Biochemist: The target is a fibronectin type-III domain of rat receptor-type tyrosine-protein phosphatase C: RPGKVNGMKTSRASDNSINVTCNSPYEINGPEARYILEVKSGGSLVKTFNQSTCKFVVDNLYYSTDYEFLVYFYNGEYLGDPEIKPQSTSYNS

The starting antibody Fv, with heavy (HC) and light (LC) chains each numbered sequentially, is: VH: QVKLVESGGGVVQPGRSLRLSCEASGFTFSSYDMHWVRQAPGKGLEWVAVILSKGNLKYYADSVKGRFTISRDNSKNTVFMQMDSLRAEDTAVYYCHRDELTGYRYFDYWGQGTLVTVSS VL: DIQMTQSPSTLSASVGDRVTITCRASQFLLYKVAWYQQKPGKAPKLLIYKAKKLESGVPSRFSGSGSETHFTLTISSLQPDDVATYYCQESVSPPYTFGQGTKVEIK

This is the structural model for those sequences.
Amino acid sequence: RPGKVNGMKTSRASDNSINVTCNSPYEINGPEARYILEVKSGGSLVKTFNQSTCKFVVDNLYYSTDYEFLVYFYNGEYLGDPEIKPQSTSYNS
Amino acid sequence: QVKLVESGGGVVQPGRSLRLSCEASGFTFSSYDMHWVRQAPGKGLEWVAVILSKGNLKYYADSVKGRFTISRDNSKNTVFMQMDSLRAEDTAVYYCHRDELTGYRYFDYWGQGTLVTVSS
Amino acid sequence: DIQMTQSPSTLSASVGDRVTITCRASQFLLYKVAWYQQKPGKAPKLLIYKAKKLESGVPSRFSGSGSETHFTLTISSLQPDDVATYYCQESVSPPYTFGQGTKVEIK
């Protein structure tokens, strides 16, 4: 199984959008490299993304809202455990 | 014993409004996201809207955005859909659904639905 | 938005035949697929969730496969009770798109 992603960061891109970045895990152990991002609020899944690079722009979020961002690595055979970071959006300005 | 009962459908002219209700029982309603799915006569299934378990976040299909409003009253175990500016294309049976918070959204229980007919 | 392309639109087979319905996604889903059966005049019924998991009470002749973008529903030995329309659905993000449906008939 692949390891967790490294260096995961979240930051506000705007009042209602959030950037998520990371680096590959140290152990990939498989033929492919894909990053899966899940966005949750209050335990509910809101959005999912699947990219070959760990650079996500999550837009059209609600203002003044708490989210959790979960990034998984998929190696073509197995899904690794996620790194998890909270990030909230700001007030609508 | 999960039970979902849709109501509020009927025949209306284009441009008019209807309010659908869905009464839920047999589970802890406040712990589930609730959805509406519709099916036009002789057509396939179309997802319409979701409201998260706390009622704070709502998402809509593009075909209904700005015209339909999903809401919920957790004290009454009820989800609603206010349908404004109805069009002929909105004619369908409307189903409500619960959704487990597992990250795999699937609709395990289906009621009879409620028929909305929009015609001149 | 994710496109779910289901094929074939209509399938006619004999009792006992192996039947395969496919659903192709425009994006990588990673097991986030469900399958539904709908008999005429009835509400749909969940058959398969998480691409491969059988819902309780569903006959074992039904199975699901796929993990990424290509998913199948298989009926190992078609029975008269299996005459219905079948839908796939993705569960990745709103809107949660359904396939167009596959109507299964007996010859």
């Amino acid at each position: 199984r692949p390891g967790k992603v490294n260096g995961m960061k979240t930051s506000r891109a705007s009042d209602n959008s959030i950037n998520v970045t990371c680096n590959s895990p140290y152990e990939i152990n498989g033929p492919e490299a894909r990053y899966i991002l899940e966005v949750k609020s209050g335990g509910s899944l809101v959005k999912t993304f699947n990219q070959s690079t760990c650079k996500f722009v999550v837009d059209n979020l609600y203002y003044s809202t708490d989210y959790e961002f979960l990034v998984y690595f998929y190696n073509g055979e197995y899904l690794g455990d996620p790194e998890i970071k909270p990030q909230s959006t700001s007030y609508n300005s | 014993q999960v039970k979902l009962v849709e109501s509020g459908g009927g025949v209306v002219q284009p441009g008019r409004s209807l309010r659908l209700s869905c009464e839920a029982s047999g589970f802890t309603f406040s712990s589930y996201d609730m959805h509406w799915v519709r099916q036009a006569p002789g057509k396939g299934l179309e997802w319409v809207a979701v409201i998260l378990s706390k009622g704070n976040l709502k998402y809509y299909a593009d075909s209904v955005k700005g015209r339909f409003t999903i809401s919920r009253d957790n004290s009454k175990n009820t989800v609603f859909m206010q349908m404004d500016s109805l069009r002929a294309e909105d004619t369908a049976v409307y189903y409500c659904h619960r959704d487990e918070l597992t990250g795999y959204r699937y609709f395990d229980y289906w009621g009879q639905g409620t028929l909305v007919t929009v015609s001149s | 938005d994710i496109q779910m392309t289901q094929s074939p639109s209509t399938l006619s087979a004999s009792v006992g035949d192996r039947v395969t319905i496919t659903c192709r996604a425009s994006q990588f889903l990673l097991y986030k697929v469900a399958w539904y059966q709908q008999k005429p005049g009835k509400a749909p019924k969940l058959l398969i969730y998480k691409a491969k998991k059988l819902e309780s009470g569903v006959p074992s002749r039904f199975s699901g496969s796929g993990s990424e973008t290509h998913f199948t529903l298989t009926i190992s030995s078609l029975q008269p009770d299996d005459v219905a329309t079948y839908y796939c659905q993705e569960s990745v993000s709103p809107p949660y798109t359904f396939g167009q449906g596959t109507k299964v008939e007996i010859k």

Structural biologist: Every structure and every change in binding described here is a prediction rather than a measurement.

Biochemist: What does LC S93D + P94A do?

Structural biologist: It scores level with the starting design, which remains the baseline. In CDR-L3, LC Ser93 rests against target Lys47, whereas aspartate only grazes that stretch of strand. Alanine gives up LC Pro94's faint touch on target Val46, and HC Leu57 leaves target Thr65, at no evident net cost.

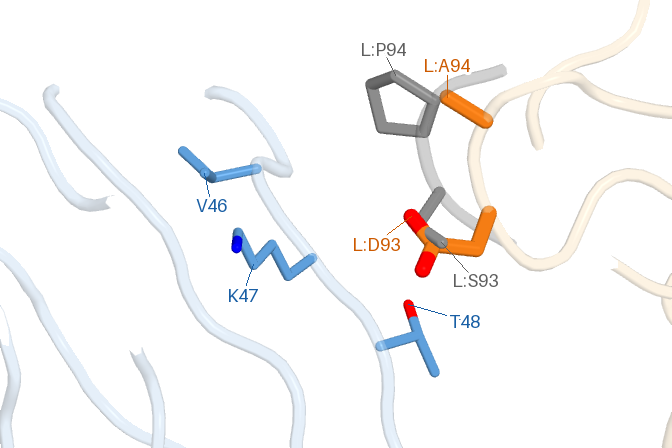
LC S93D + P94A beside target Val46, Lys47 and Thr48, with old side chains gray, new ones orange and target residues blue. The close-ups each come from a single predicted structure, whose polar contacts are dashed; the discussion ignores those that don't recur across predictions.

Biochemist: And HC S53T + LC F28S?

Structural biologist: That mutant scores far below the baseline. LC Phe28, in CDR-L1, lies against target Arg34, Asn50 and Tyr74, while HC Ser53 hardly reaches target Ser44. Losing the broad aromatic face is the likelier cause, but the edits come together and the mutant cannot be placed reliably.

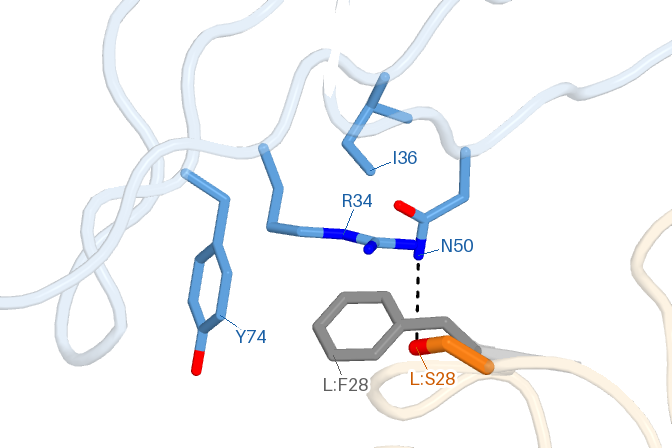
LC F28S with target Arg34, Ile36, Asn50 and Tyr74.

Biochemist: How about HC L57F + LC L30V?

Structural biologist: It underperforms badly in silico. HC Leu57 normally meets target Tyr62 and Thr65, and LC Leu30 covers target Ile36, Tyr74 and Leu79. Phenylalanine may be too bulky or valine too short, though there is no trustworthy structure to check.

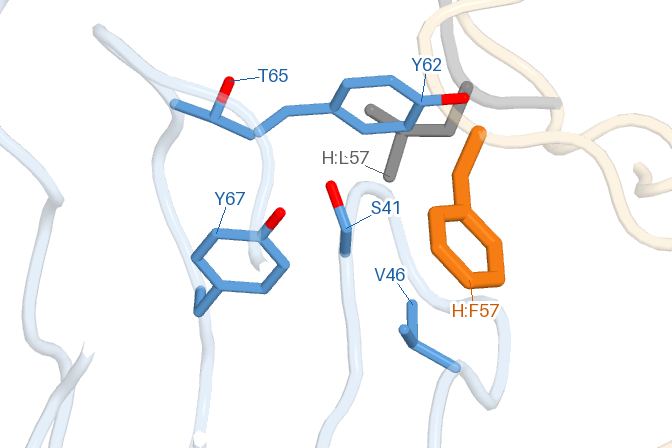
HC L57F near target Val46, Tyr62, Thr65 and Tyr67.

Biochemist: What happens with LC F28W + S93T?

Structural biologist: It scores below the baseline, and its docking is uncertain. Tryptophan keeps an aromatic ring but may overfill the site of LC Phe28 beside target Tyr74. Threonine's extra methyl near target Lys47 could also contribute.

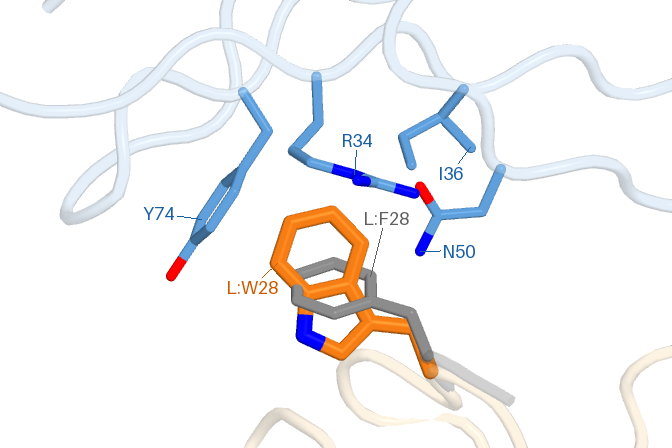
LC F28W with target Arg34, Ile36, Asn50 and Tyr74.

Biochemist: And HC G103H + LC F28A?

Structural biologist: Far below the baseline, again without a dependable pose. Alanine removes the LC Phe28 ring, while histidine adds bulk where HC Gly103 skims target Leu45. Every mutant so far that replaces LC Phe28 underperforms, suggesting that phenylalanine fits well, although each carries another edit.

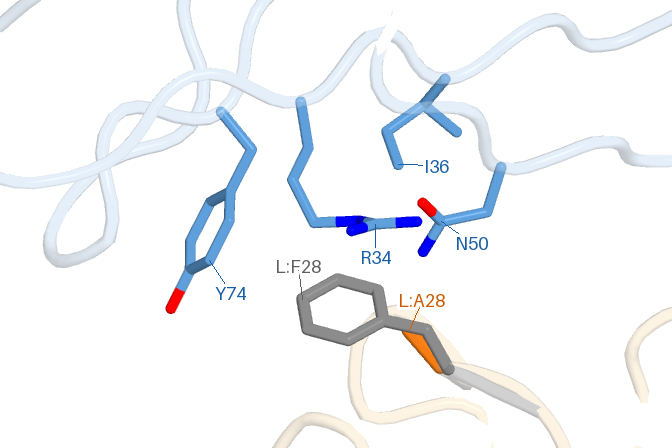
LC F28A, laid onto the baseline pose, with target Arg34, Ile36, Asn50 and Tyr74.

Biochemist: What about HC G55Y + LC V92F?

Structural biologist: It outperforms the baseline in silico, and both edits carry forward. HC Gly55, in CDR-H2, has no stable contact, but tyrosine reaches target Thr65 and hydrogen-bonds to target Asp66. Neighbouring HC Lys54 also settles against target Gly42. LC Phe92 keeps valine's packing and backbone hydrogen bond with target Thr48. The new contacts are on the heavy chain, though neither edit is isolated.

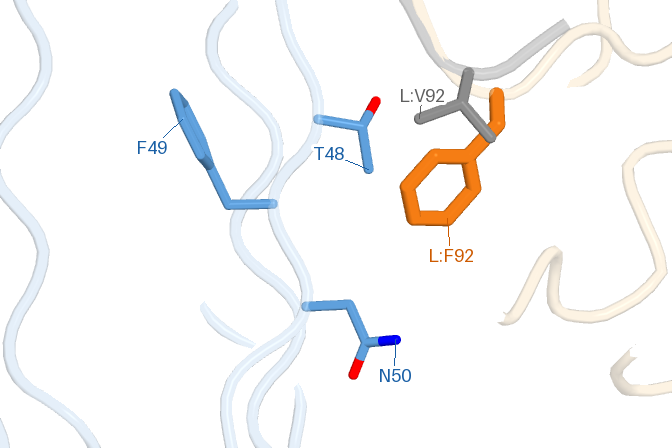
LC V92F beside target Thr48, Phe49 and Asn50.

Biochemist: How does HC S53G + T102K fare?

Structural biologist: It scores above the baseline and replaces it. In CDR-H3, HC Thr102 only brushes target Lys40, while the longer lysine lies against target Ser44. HC Gly53 stays as marginal to that serine as before, but HC Tyr55 now contacts target Ser41 and Gly42. Glycine's flexibility may let CDR-H2 adjust, so either edit could be helping.

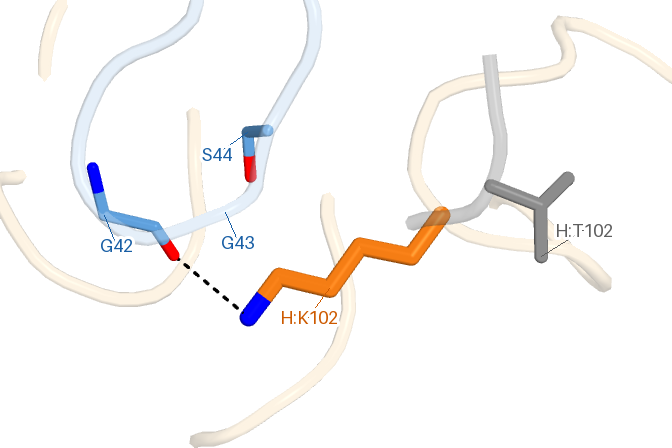
HC T102K with target Gly42, Gly43 and Ser44, the old binder laid onto the new pose.

Biochemist: And HC K54E + LC S91I?

Structural biologist: It underperforms by a wide margin. Glutamate sits against target Gly42 just as lysine does, and isoleucine, like serine, scarcely meets target Leu45. LC Phe28 loses target Arg34, but the contacts hardly explain so large a drop. Charge reversal or crowding within CDR-L3 might.

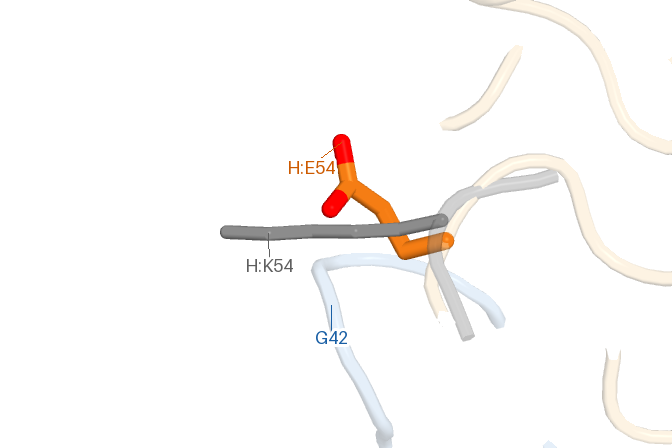
HC K54E beside target Gly42.

Biochemist: What comes of HC L57K + K102E?

Structural biologist: It scores far below the baseline, with no convincing placement. Lysine puts a charge where HC Leu57 offers a nonpolar surface to target Tyr62 and Thr65, and glutamate reverses the charge beside target Ser44. Either could be costly.

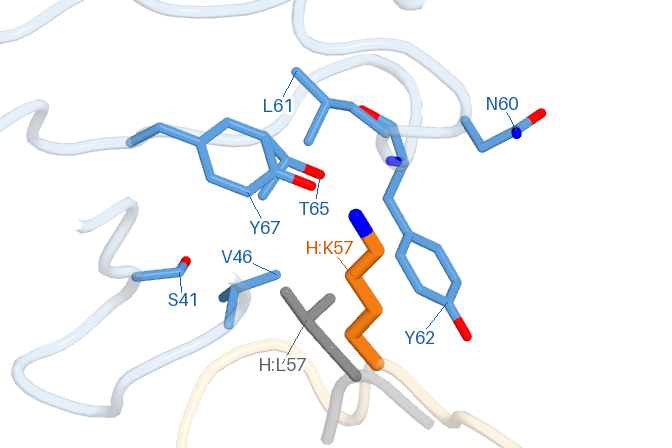
HC L57K, laid onto the baseline pose, near target Val46, Tyr62 and Thr65.

Biochemist: And HC L52R + LC F92Y?

Structural biologist: This one underperforms severely, and its pose is unresolved. HC Leu52 sits against target Ser44, where a long, charged arginine may not fit. LC Phe92 hydrogen-bonds through its backbone to target Thr48 and contacts both Thr48 and Phe49; an added hydroxyl might lack a partner there.

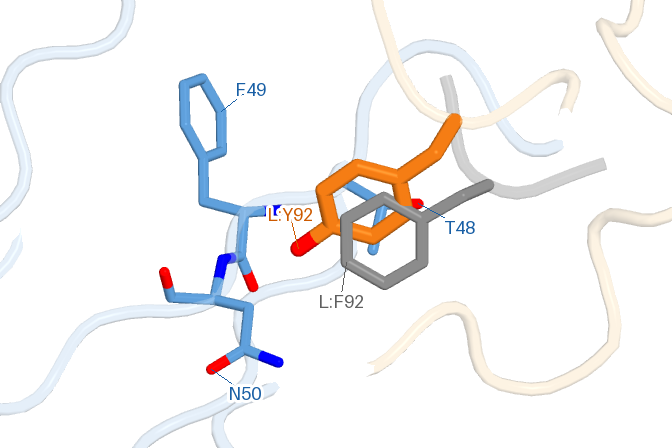
LC F92Y beside target Thr48, Phe49 and Asn50.

Biochemist: What about HC Y59R + LC S91R?

Structural biologist: It lands far below the baseline. HC Tyr59 spans target Val46 and Tyr62, whereas arginine merely grazes target Val46 and Lys47, probably a poor substitute on a nonpolar patch. LC Arg91 stays marginal to target Leu45, and HC Arg105 loses its hydrogen bond to that residue's backbone. HC Tyr55 also shifts from target Ser41 and Gly42 back to Thr65 and Asp66.

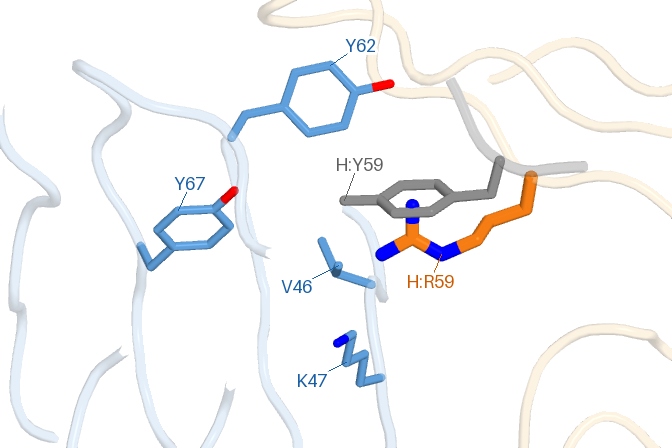
HC Y59R with target Val46, Lys47, Tyr62 and Tyr67.

Biochemist: What does LC S93D + P94A do on the present baseline?

Structural biologist: Here it outperforms in silico and becomes the baseline. LC Ser93 by now hardly touches target Thr48, but aspartate presses against it and hydrogen-bonds to its backbone. LC Ala94 drops proline's faint contacts, and LC Phe92 loses target Phe49. Removing proline may free the loop to position aspartate. The same pair makes no difference on the starting design, so its value seems to depend on the intervening edits.

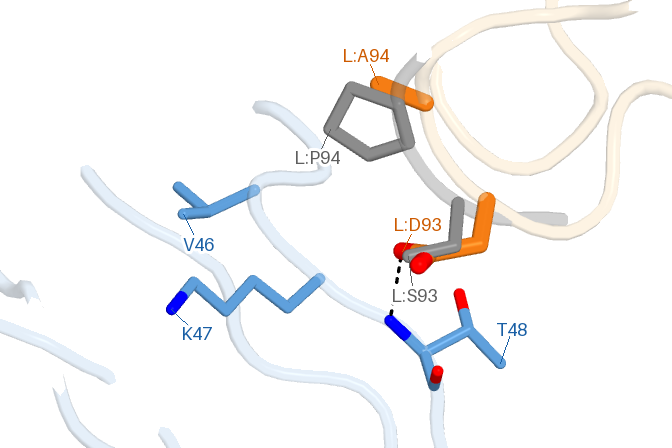
LC S93D + P94A beside target Val46, Lys47 and Thr48.

Biochemist: And LC V33L + Y96R?

Structural biologist: It scores below the baseline. LC position 33 has no lasting target contact either way, and arginine loses LC Tyr96's light touch on target Leu45. LC Ala94 gains target Val46, but LC Phe92 leaves target Asn50 and HC Arg105 loses its hydrogen bond to target Leu45. That suggests an indirect disturbance of the loops.

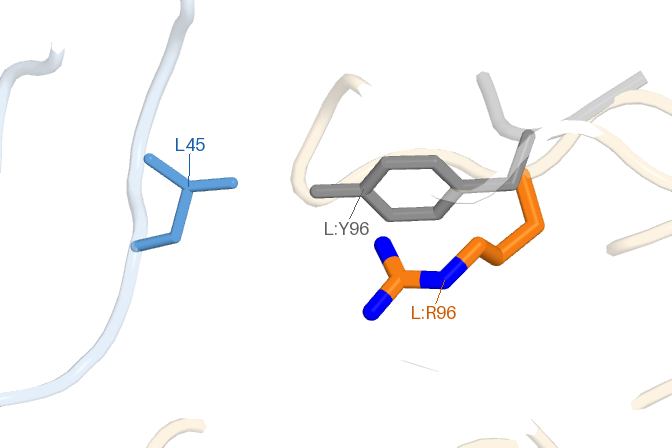
LC Y96R near target Leu45.

Biochemist: How about HC M34I + LC Y31F?

Structural biologist: It roughly ties with the baseline and is not kept. Neither residue at HC position 34 engages the target, and phenylalanine loses only LC Tyr31's glancing contact with target Glu77. Little at the interface changes.

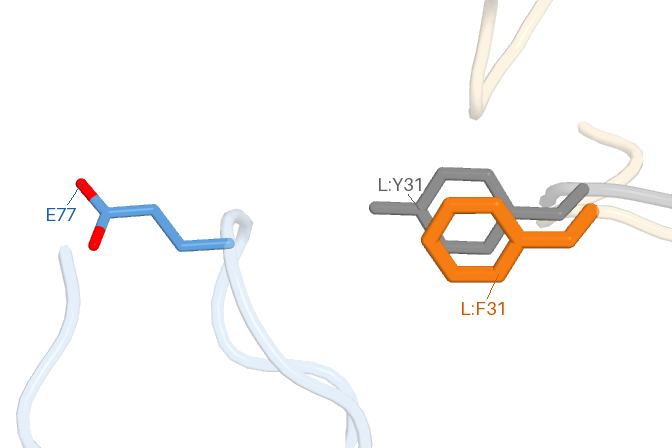
LC Y31F near target Glu77.

Biochemist: What happens with HC Y55T + LC F92H?

Structural biologist: It underperforms in silico. Threonine hydrogen-bonds to target Ser41 but gives up tyrosine's coverage of Ser41 and Gly42. Histidine holds target Thr48 but loses Asn50. LC Asp93's hydrogen bond and HC Arg105's packing on target Leu45 also disappear. One new polar contact apparently cannot repay those losses.

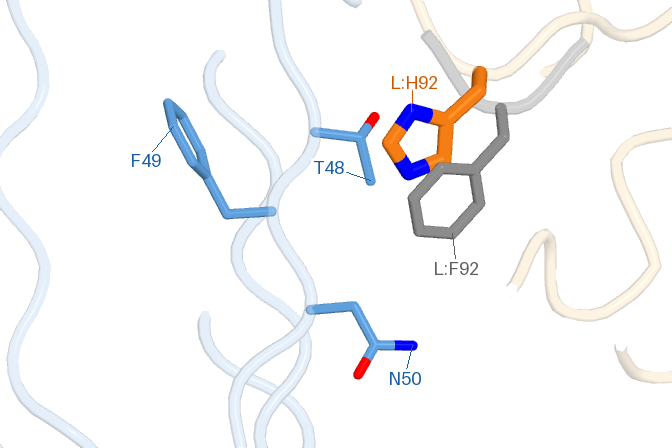
LC F92H beside target Thr48, Phe49 and Asn50.

Biochemist: And HC L57I + Y59W?

Structural biologist: It scores far below the baseline. Isoleucine preserves leucine's contact with target Tyr62, while tryptophan keeps target Val46 but loses Tyr62. Arginine at HC position 59 loses it too, so tyrosine's shape may matter, though isoleucine's branching could share the blame.

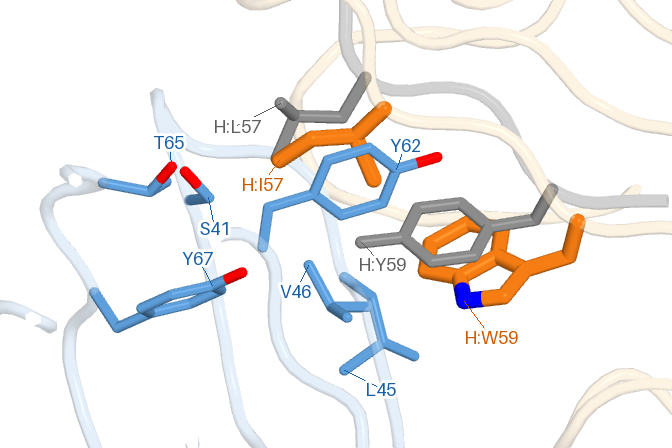
HC L57I + Y59W near target Val46, Tyr62 and Thr65.

Biochemist: What about LC L30I + S91R?

Structural biologist: It scores below the baseline. Isoleucine keeps target Leu79 but trades Tyr74 for Ile36, which LC Phe28 loses. LC Arg91 still only skims target Leu45, and HC Arg105 loses both its packing and its hydrogen bond there. Both mutants with LC Arg91 lack that bond, hinting that it unsettles CDR-H3.

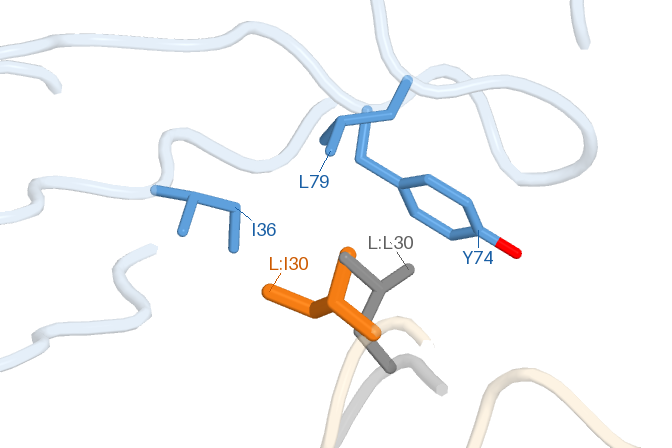
LC L30I with target Ile36, Tyr74 and Leu79.

Biochemist: Which design comes out best overall?

Structural biologist: The one carrying HC S53G + G55Y + T102K and LC V92F + S93D + P94A. It scores far above the starting design, with moderate confidence in its predicted interface. Its sequence is: VH: QVKLVESGGGVVQPGRSLRLSCEASGFTFSSYDMHWVRQAPGKGLEWVAVILGKYNLKYYADSVKGRFTISRDNSKNTVFMQMDSLRAEDTAVYYCHRDELKGYRYFDYWGQGTLVTVSS VL: DIQMTQSPSTLSASVGDRVTITCRASQFLLYKVAWYQQKPGKAPKLLIYKAKKLESGVPSRFSGSGSETHFTLTISSLQPDDVATYYCQESFDAPYTFGQGTKVEIK

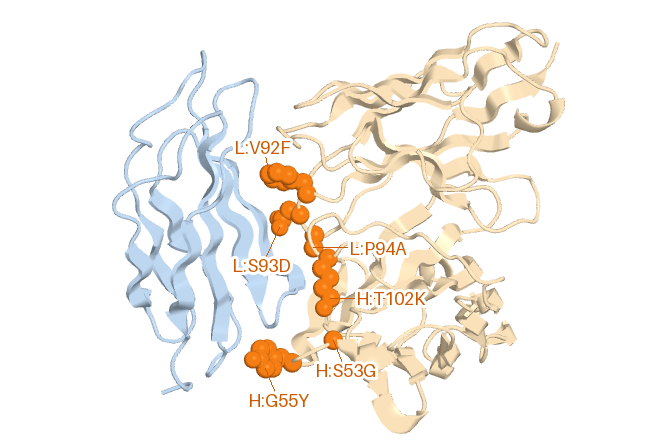
The final complex, with the target pale blue, the binder pale orange and side chains that differ from the start as orange spheres.

Biochemist: So what does this target want from a binder?

Structural biologist: The predictions favor closely fitted nonpolar side chains on two patches. LC Phe28 and Leu30 together cover target Ile36, Asn50, Tyr74 and Leu79, while HC Leu57 and Tyr59 gather around target Tyr62 and Val46. They also favor rings at HC Tyr55, over target Ser41 and Gly42, and at LC Phe92, over target Thr48 and Asn50.

Along the target strand from Ser44 to Thr48, the preferred model supplies hydrogen bonds: HC Asp33 to Ser44, HC Arg105 to the Leu45 backbone, and LC Asp93 and the LC Phe92 backbone to Thr48. HC Leu52 and Lys102 add packing on target Ser44, and LC Lys32 forms a salt bridge with target Glu38.

The predictions disfavor resizing LC Phe28, reshaping the contact leucines, replacing HC Tyr59, putting glutamate at HC position 54 or 102, and enlarging LC Ser91. Because the edits come in pairs, each of those single-position lessons remains an inference.